The target is the protein FAM13A-like from Boreoeutheria, possibly a single domain of it, and the binder is a 112-residue nanobody.

Target sequence: MPPPVVSLADCALFFCPWKPRRARAAGAAAAGRRAGSRPGEPRLFGVSLQELQQRGLAENGVPTAVRGVVEYLARHGLTQEGLFRVNGNMKVVEHLRMQMENGVHLQLGAQGEEQVRAAASLLKLFLRLLPERVIPASLQPRFLQLLQDRSNGVQETSLRDLLKELPDSHYSLLKYLCGFLTQVAANHVYNRMDIHNLATIFGPNFFQ

Starting nanobody: EVQLVESGGGLVQAGGSLRLSCVASGIASNFDYMAWYRQPPGNERDWVATIFLVNTYYADSVKGRFTVSRDNAKNTLYLQMNSLEPEDTATYYCWDYFDDIWGQGTLVTVSS

The predicted pose of the binder on its target:
């Protein structure tokens, strides 16, 4: 029997609980400015998807660091209770982040729950630190309008057309992650993370 | 925008082997959500194998004989077919089921 096919309509559910962040008071939108650049600045985190691709640190639009984390989670984390909902230990997450920045492959092995939680938290951190989120701010109002119309039936064609407006690297990463998150949801009997729970968590990580 | 092109089909004797390739052209596609289907002459397309991230799945009729794999560096999906039988005669298609894109197919003929 063939496995369940990931449809684009299922991926729309990851946006369901998304809610635009309110802009902070005047001046909050002014990005904090580094006093200047310093040697040893991060090369993987906080770098745009386009730049990662240009530097050879992404494969077909998906950063190799993200593939490593997702493959680990696909092998060892799918049945972890509270996957993505329960945060990893911040010190472990920071240690893993530094290993990746220094060119060390993520070497988690079949470790316990703490390593799985840290890997899951690392993926969320990567997404939050993108200079431009997977769903760029320029497209955010159109995604909101499409989701507000879902009570009248979300048209897959409209969603597919909107997704085509994403830059290629953003589309590729979104496709990769949506497919993975659908696999996590398929294991909800064990991990207790259905598609709506995952949408609640990943909406803020995909949007500004 | 993305096109899938299959190759590697041909005529082979029963018991033989072939390796099919599916190459994406155009803007990069990842091969994380791909399937192989086949259409025997005069019949509908039948599911053969699926790759879903790090997991692979096979139709009962090909388990143990066929292996799906990918090489992301070459942007290529493979179907290694061993111990071929005349019943394996079909046009083989690769499919990106997330984007719903099919290749044009490659014919495999297995003679007795």
């Amino acid at each position: 029997m063939p496995p369940p096919v990931v449809s684009l309509a299922d991926c729309a559910l990851f946006f369901c609980p998304w809610k635009p962040r309110r802009a902070r008071a005047a001046g909050a939108a002014a990005a904090g400015r580094r006093a200047g650049s310093r040697p040893g600045e991060p090369r993987l985190f906080g770098v745009s998807l386009q730049e990662l691709q240009q530097r050879g640190l992404a494969e077909n639009g998906v950063p190799t660091a993200v593939r490593g984390v997702v493959e680990y989670l696909a092998r060892h984390g799918l049945t972890q209770e509270g996957l993505f909902r329960v945060n990893g230990n911040m010190k472990v997450v920071e240690h893993l982040r530094m290993q990746m920045e220094n060119g060390v492959h993520l070497q988690l092995g079949a470790q316990g729950e703490e390593q799985v939680r840290a890997a899951a938290s690392l993926l969320k951190l990567f997404l939050r630190l993108l200079p431009e989120r997977v769903i760029p701010a320029s497209l955010q109002p159109r995604f909101l309008q499409l989701l507000q119309d879902r009570s009248n039936g979300v048209q897959e064609t409209s969603l597919r057309d909107l997704l085509k407006e994403l830059p290629d690297s953003h589309y590729s990463l979104l496709k990769y992650l949506c497919g993975f998150l659908t696999q996590v949801a398929a294991n909800h009997v064990y991990n207790r993370m259905d598609i709506h729970n995952l949408a609640t968590i990943f909406g803020p990580n995909f949007f500004q | 925008e993305v096109q899938l092109v299959e190759s590697g089909g041909g005529l082979v004797q029963a018991g033989g082997s072939l390796r099919l390739s599916c190459v994406a052209s155009g803007i990069a596609s990842n091969f994380d959500y791909m399937a192989w289907y086949r259409q025997p002459p005069g019949n509908e397309r039948d599911w053969v194998a699926t790759i879903f991230l790090v997991n692979t799945y096979y139709a009962d009729s090909v388990k143990g004989r066929f292996t799906v794999s990918r090489d992301n560096a070459k942007n290529t999906l493979y179907l290694q077919m061993n111990s071929l039988e005349p019943e394996d005669t079909a046009t083989y298609y690769c499919w990106d089921y997330f984007d719903d894109i099919w290749g044009q197919g490659t014919l495999v003929t297995v003679s007795s």

Numbering runs sequentially along each chain, without an antibody scheme. Every structure here is a prediction, and every outcome comes from scoring a modelled interface rather than from measurement.

The nanobody's CDR1 lies against the target's Asn60 loop, Arg67 and the helix carrying Lys175 and Tyr176. CDR2 meets helical residues such as Glu71 and Phe180 and joins framework Trp47 at the target's proline-rich N-terminus. CDR3 covers the target's Val5, Val6, Leu8 and Cys11 and reaches Lys175. Each variant makes two replacements in the parent sequence, the best design so far.

## Variant 1: positions 53 and 57

Leu53 to His is paired with Tyr57 to Leu. In the parent, these CDR2 residues rest against the target's Tyr176 and Phe180, and its Pro3, respectively. The variant is inferior by the score. It cannot be placed reliably, perhaps because polar histidine suits the aromatic patch less well than leucine.

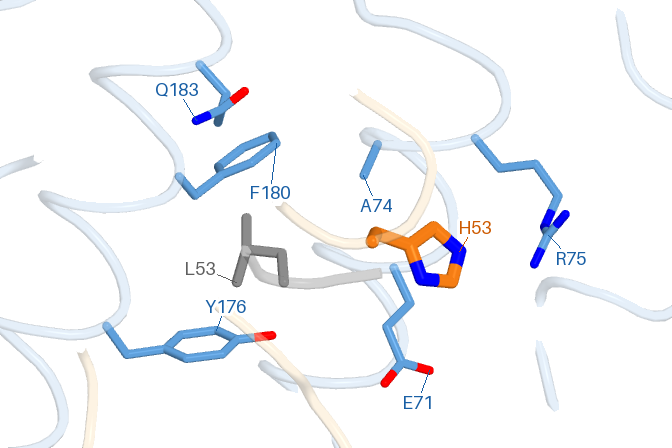
Leu53 to His near target Tyr176 and Phe180, with the old side chain gray, the new one orange and target residues blue. Only one of the repeated predictions is pictured each time, with dashes for its possible hydrogen bonds; the description keeps to bonds found in a majority of the models.

## Variant 2: positions 29 and 33

Ser29 to Val accompanies Tyr33 to Leu. Ser29's backbone hydrogen-bonds to target Asn60, while Tyr33 lies against target Lys175, Tyr176 and Gly179 and hydrogen-bonds to the backbone of Tyr176 and Phe180. The pair is predicted to be severely damaging, and the pose is uncertain. Leucine lacks tyrosine's ring and hydroxyl, which may explain the loss.

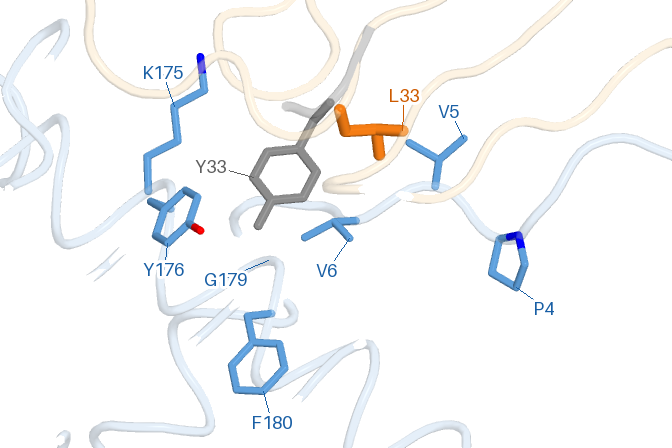
Tyr33 to Leu, overlaid on the parent's pose near target Lys175 and Tyr176.

## Variant 3: positions 33 and 53

Tyr33 to Asp and Leu53 to Met alter residues that both touch target Tyr176. The result is far inferior by the score, with no dependable binding mode. Methionine stays hydrophobic, so the likelier problem is a short, charged aspartate where a ring once lay.

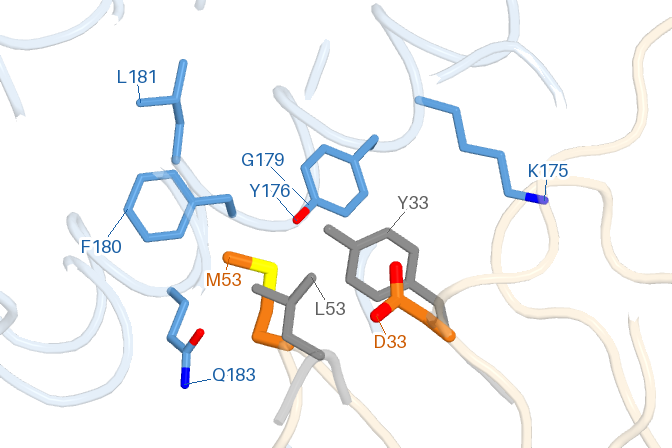
Tyr33 to Asp and Leu53 to Met, overlaid on the parent's pose near target Tyr176 and Phe180.

## Variant 4: positions 50 and 53

Thr50 to Arg changes a neighbor of target Pro3, and Leu53 to Asn changes the contact with target Tyr176 and Phe180. Heavy damage is predicted. The model finds no convincing placement; both replacements plausibly bring too much polarity to nonpolar surfaces.

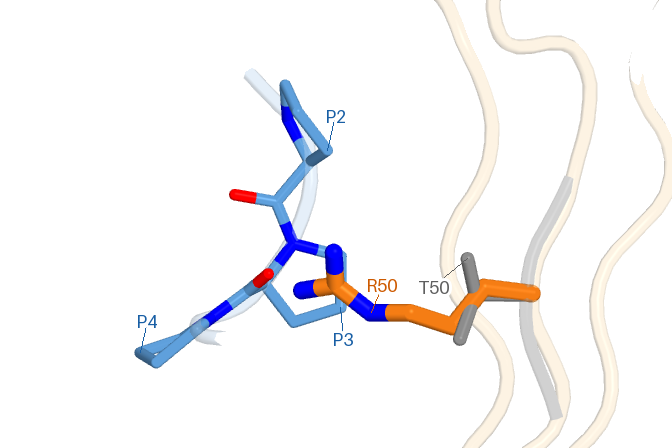
Thr50 to Arg, overlaid on the parent's pose beside target Pro2, Pro3 and Pro4.

## Variant 5: positions 97 and 98

In CDR3, Tyr97 to Phe joins Phe98 to Trp. Tyr97 touches target Val5 and Val6, and Phe98 sits among target Val6, Leu8, Cys11 and Lys175. This variant is superior by the score and becomes the parent sequence.

Phe97 keeps both valine contacts, suggesting that the hydroxyl is dispensable there. Trp98 adds contact with target Ser7 and Cys178, a hydrogen bond to Tyr171 and a backbone-to-backbone bond with Leu8. Closer hydrophobic packing may help, but neither replacement can be credited alone.

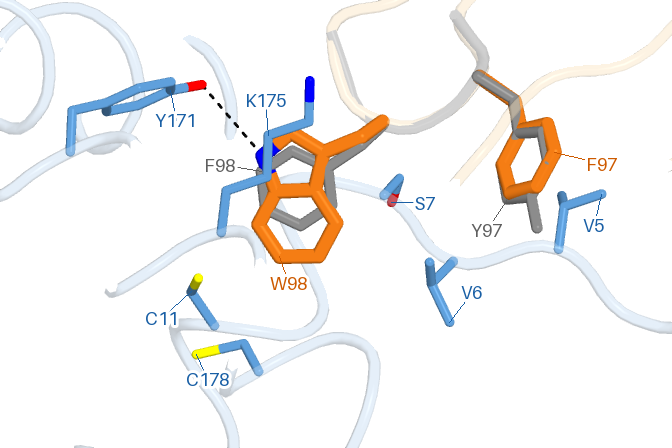
Tyr97 to Phe and Phe98 to Trp among target Val5, Val6, Cys11 and Tyr171.

## Variant 6: positions 33 and 57

Tyr33 to Leu is combined with Tyr57 to Leu. Tyr33 now touches target Val6 as well as the Lys175 helix, and Tyr57 still meets target Pro3. The combination is predicted to be damaging.

The nanobody shifts: Leu33 meets target Thr182, Leu57 only grazes target Gln183 and Ala186, and binder Asp32 loses its salt bridge to target Arg67. New CDR2 contacts apparently fail to compensate, suggesting that one or both tyrosines help set the orientation.

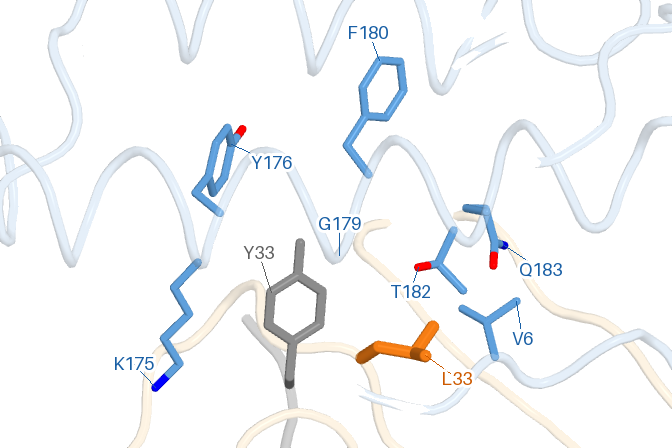
Tyr33 to Leu near target Tyr176, Phe180 and Thr182.

## Variant 7: positions 27 and 98

Ile27 to Pro alters a CDR1 contact with target Asp168. Trp98 to Phe restores the original residue in place of the ring bonded to target Tyr171. The pair is predicted to be advantageous, and this becomes the parent sequence, with Phe97 retained.

Phe98 touches the same hydrophobic site, including target Ser7 and Cys178, without tryptophan's hydrogen bonds. Pro27 hardly reaches Asp168, but binder Ser29 regains its backbone bond to target Asn60, and binder Asn30 gains a hydrogen bond to target Arg67. Proline may steady CDR1 in a useful shape, although its effect is not isolated.

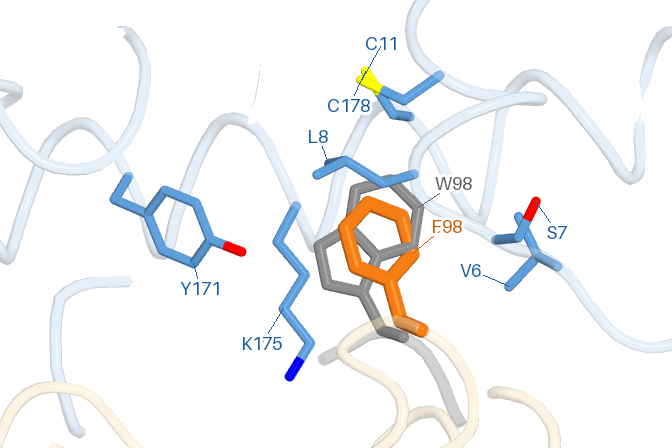
Trp98 to Phe amid target Val6, Leu8, Cys11 and Cys178.

## Variant 8: positions 32 and 33

Asp32 to Thr comes with Tyr33 to Leu. Asp32 forms a salt bridge with target Arg67 and, like Tyr33, touches target Tyr176. By the score, this variant is greatly inferior. Its pose is unresolved, probably because adjacent anchors, a charge and a hydrogen-bonding ring, go together.

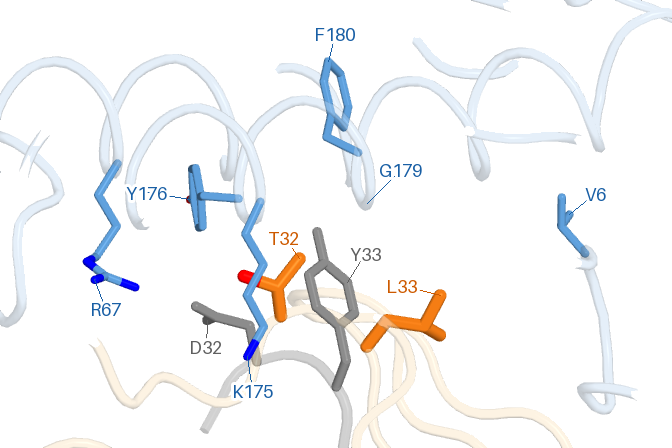
Asp32 to Thr and Tyr33 to Leu near target Arg67 and Tyr176.

## Variant 9: positions 30 and 32

Asn30 to Asp and Asp32 to Thr change residues that engage target Arg67; Asn30 also hydrogen-bonds to the backbone of target Asn60. The prediction is strongly damaging, without a trustworthy pose. Moving the negative charge along the loop apparently does not preserve this network, and aspartate's side chain cannot donate a hydrogen bond as asparagine's does.

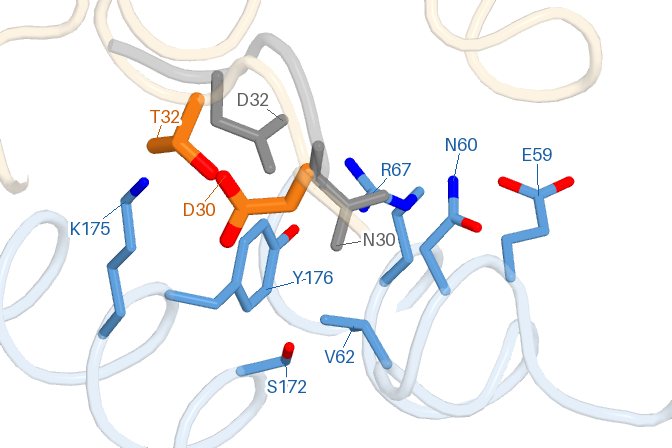
Asn30 to Asp and Asp32 to Thr, overlaid on the parent's pose near target Asn60 and Arg67.

## Variant 10: positions 30 and 33

Asn30 to Asp is now paired with Tyr33 to Leu, altering the links to target Asn60 and Arg67 and to the Lys175 helix. The variant is far inferior by the score. No placement is reliable, so keeping binder Asp32 seems insufficient when these hydrogen-bonding neighbors change.

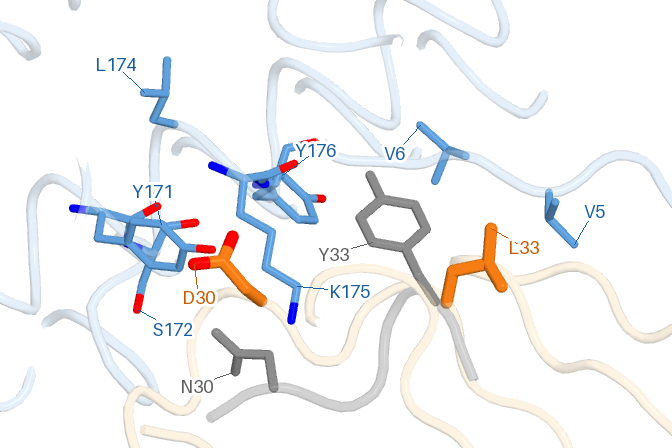
Asn30 to Asp and Tyr33 to Leu, overlaid on the parent's pose near target Lys175 and Tyr176.

## Variant 11: positions 28 and 53

Ala28 to Gly trims a contact with target Asn60, and Leu53 to Ser shortens the side chain facing target Tyr176 and Phe180. Together they are predicted to be very damaging, leaving the pose in doubt. Glycine may loosen CDR1, while serine offers little hydrophobic surface.

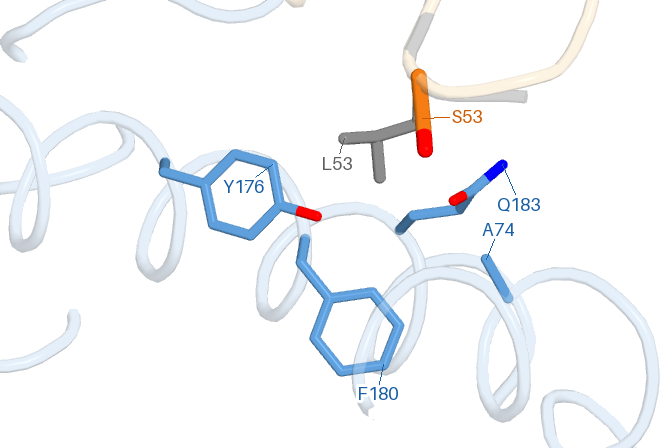
Leu53 to Ser, overlaid on the parent's pose near target Tyr176 and Phe180.

## Variant 12: positions 96 and 99

Asp96 to Asn and Asp99 to Gly replace the acids that form salt bridges with target Lys175; Asp99 also hydrogen-bonds to target Tyr171. The score marks this variant as far inferior. There is no credible pose, plausibly because the lysine loses both charge partners.

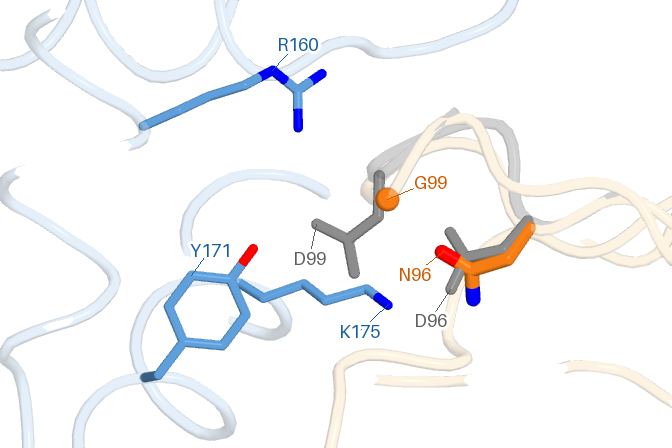
Asp96 to Asn and Asp99 to Gly, overlaid on the parent's pose near target Tyr171 and Lys175.

## Variant 13: positions 30 and 96

Asn30 to His changes the partner of target Asn60 and Arg67, while Asp96 to Gln neutralizes a partner of target Lys175. The pair is predicted to be damaging.

His30 instead lies against target Ser172 and Lys175, and Gln96 holds no consistent contact. Binder Ser29 loses its bond to target Asn60, and binder Asp32 approaches the like-charged target Glu71. Poorer charge matching and a rearranged CDR1 probably both contribute.

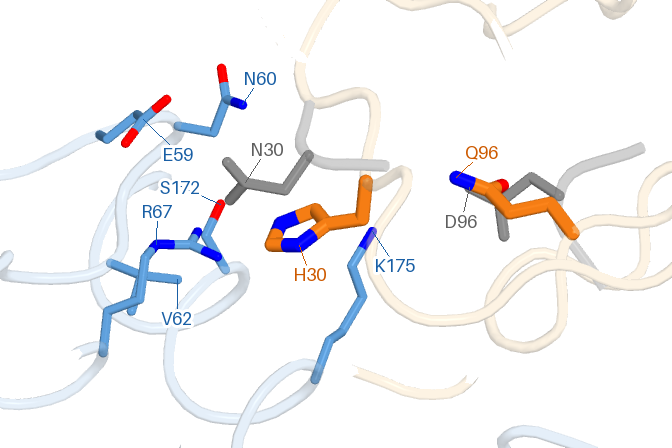
Asn30 to His and Asp96 to Gln near target Asn60, Arg67, Ser172 and Lys175.

## Variant 14: positions 53 and 97

Leu53 to Tyr enlarges the residue against target Tyr176 and Phe180, and Phe97 to Leu removes the ring against target Val5 and Val6. The outcome is far inferior by the score, with an uncertain pose. Both sites keep largely hydrophobic side chains, so shape may matter as well.

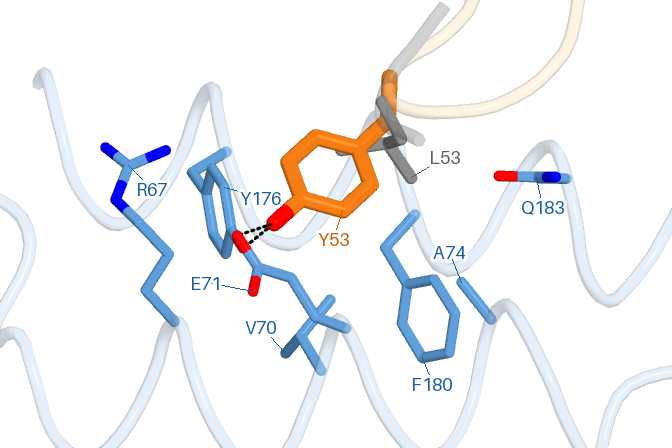
Leu53 to Tyr near target Glu71, Ala74, Tyr176 and Phe180.

## Variant 15: positions 53 and 96

Leu53 to Thr and Asp96 to Ala alter the contact with target Tyr176 and Phe180 and a salt bridge to target Lys175. Severe damage is predicted.

The nanobody moves, leaving Thr53 just brushing target Ala74 and Gln183 and Ala96 without a stable partner. Binder Ser29 and Asn30 lose their hydrogen bonds too, suggesting that weakening anchors in other loops can unseat CDR1.

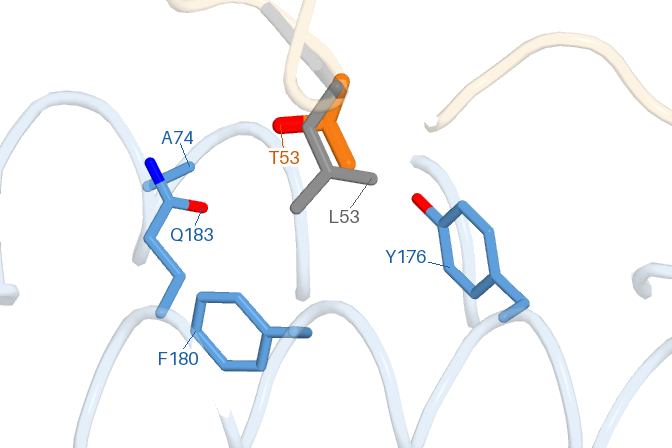
Leu53 to Thr near target Ala74, Tyr176, Phe180 and Gln183.

## Variant 16: positions 29 and 99

Ser29 to Asn changes the residue whose backbone bonds to target Asn60, and Asp99 to Ser changes the partner of target Tyr171 and Lys175. This variant is much inferior by the score and cannot be positioned with confidence. Serine can hydrogen-bond but cannot form a salt bridge, a likely part of the cost.

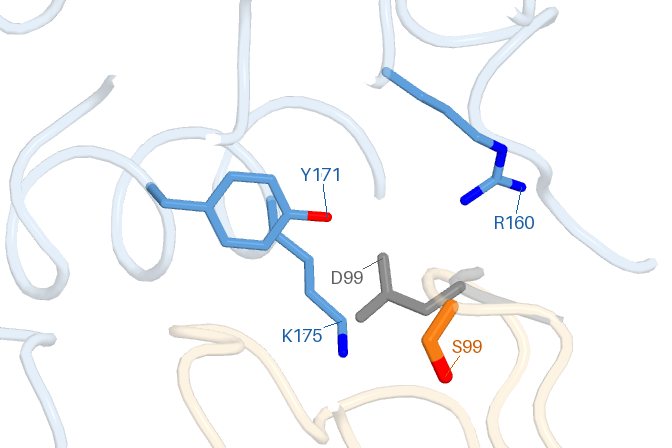
Asp99 to Ser, overlaid on the parent's pose near target Arg160, Tyr171 and Lys175.

## Variant 17: positions 28 and 57

Ala28 to Val enlarges a neighbor of target Asn60, and Tyr57 to Lys replaces the ring against target Pro3. The replacements are predicted to be damaging. Val28 meets target Asp168 instead, while Lys57 still reaches Pro3. Lysine may cover proline less well than a ring, but the contacts do not settle the cause.

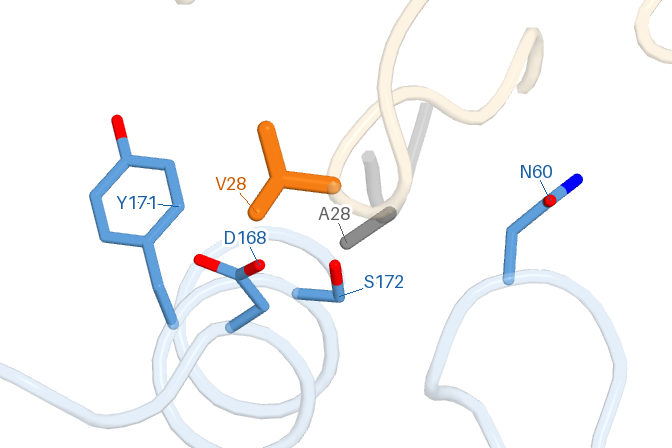
Ala28 to Val near target Asn60 and Asp168.

## What the predictions favor

The best design is variant 7, which differs from the start by Ile27 to Pro and Tyr97 to Phe. It is far superior to the start by the score, though its predicted interface is only moderately confident.

Final nanobody: EVQLVESGGGLVQAGGSLRLSCVASGPASNFDYMAWYRQPPGNERDWVATIFLVNTYYADSVKGRFTVSRDNAKNTLYLQMNSLEPEDTATYYCWDFFDDIWGQGTLVTVSS

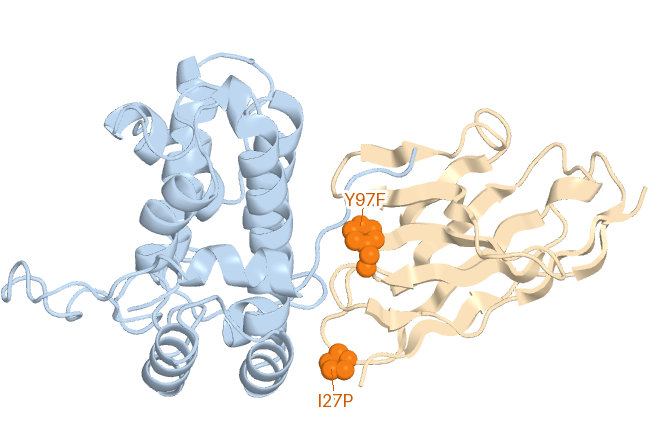
The final complex, with the target pale blue, the binder pale orange and side chains that differ from the start as orange spheres.

Because replacements come in pairs, preferences at single positions remain inferences. The predictions favor aromatic residues at binder positions 97 and 98 against the target's hydrophobic N-terminal stretch, with phenylalanine sufficient at both. They favor Tyr33 along the target's Lys175 helix, Leu53 against target Tyr176 and Phe180, and Tyr57 beside target Pro3.

Around these contacts, the modelled interface calls for binder Asp96 and Asp99 at target Lys175, Asp32 at target Arg67, and a CDR1 with Pro27, Ala28, Ser29 and Asn30 that hydrogen-bonds to target Asn60. The changes to avoid are neutralizing those acids, removing the ring at position 33, and putting polar or differently shaped side chains at position 53.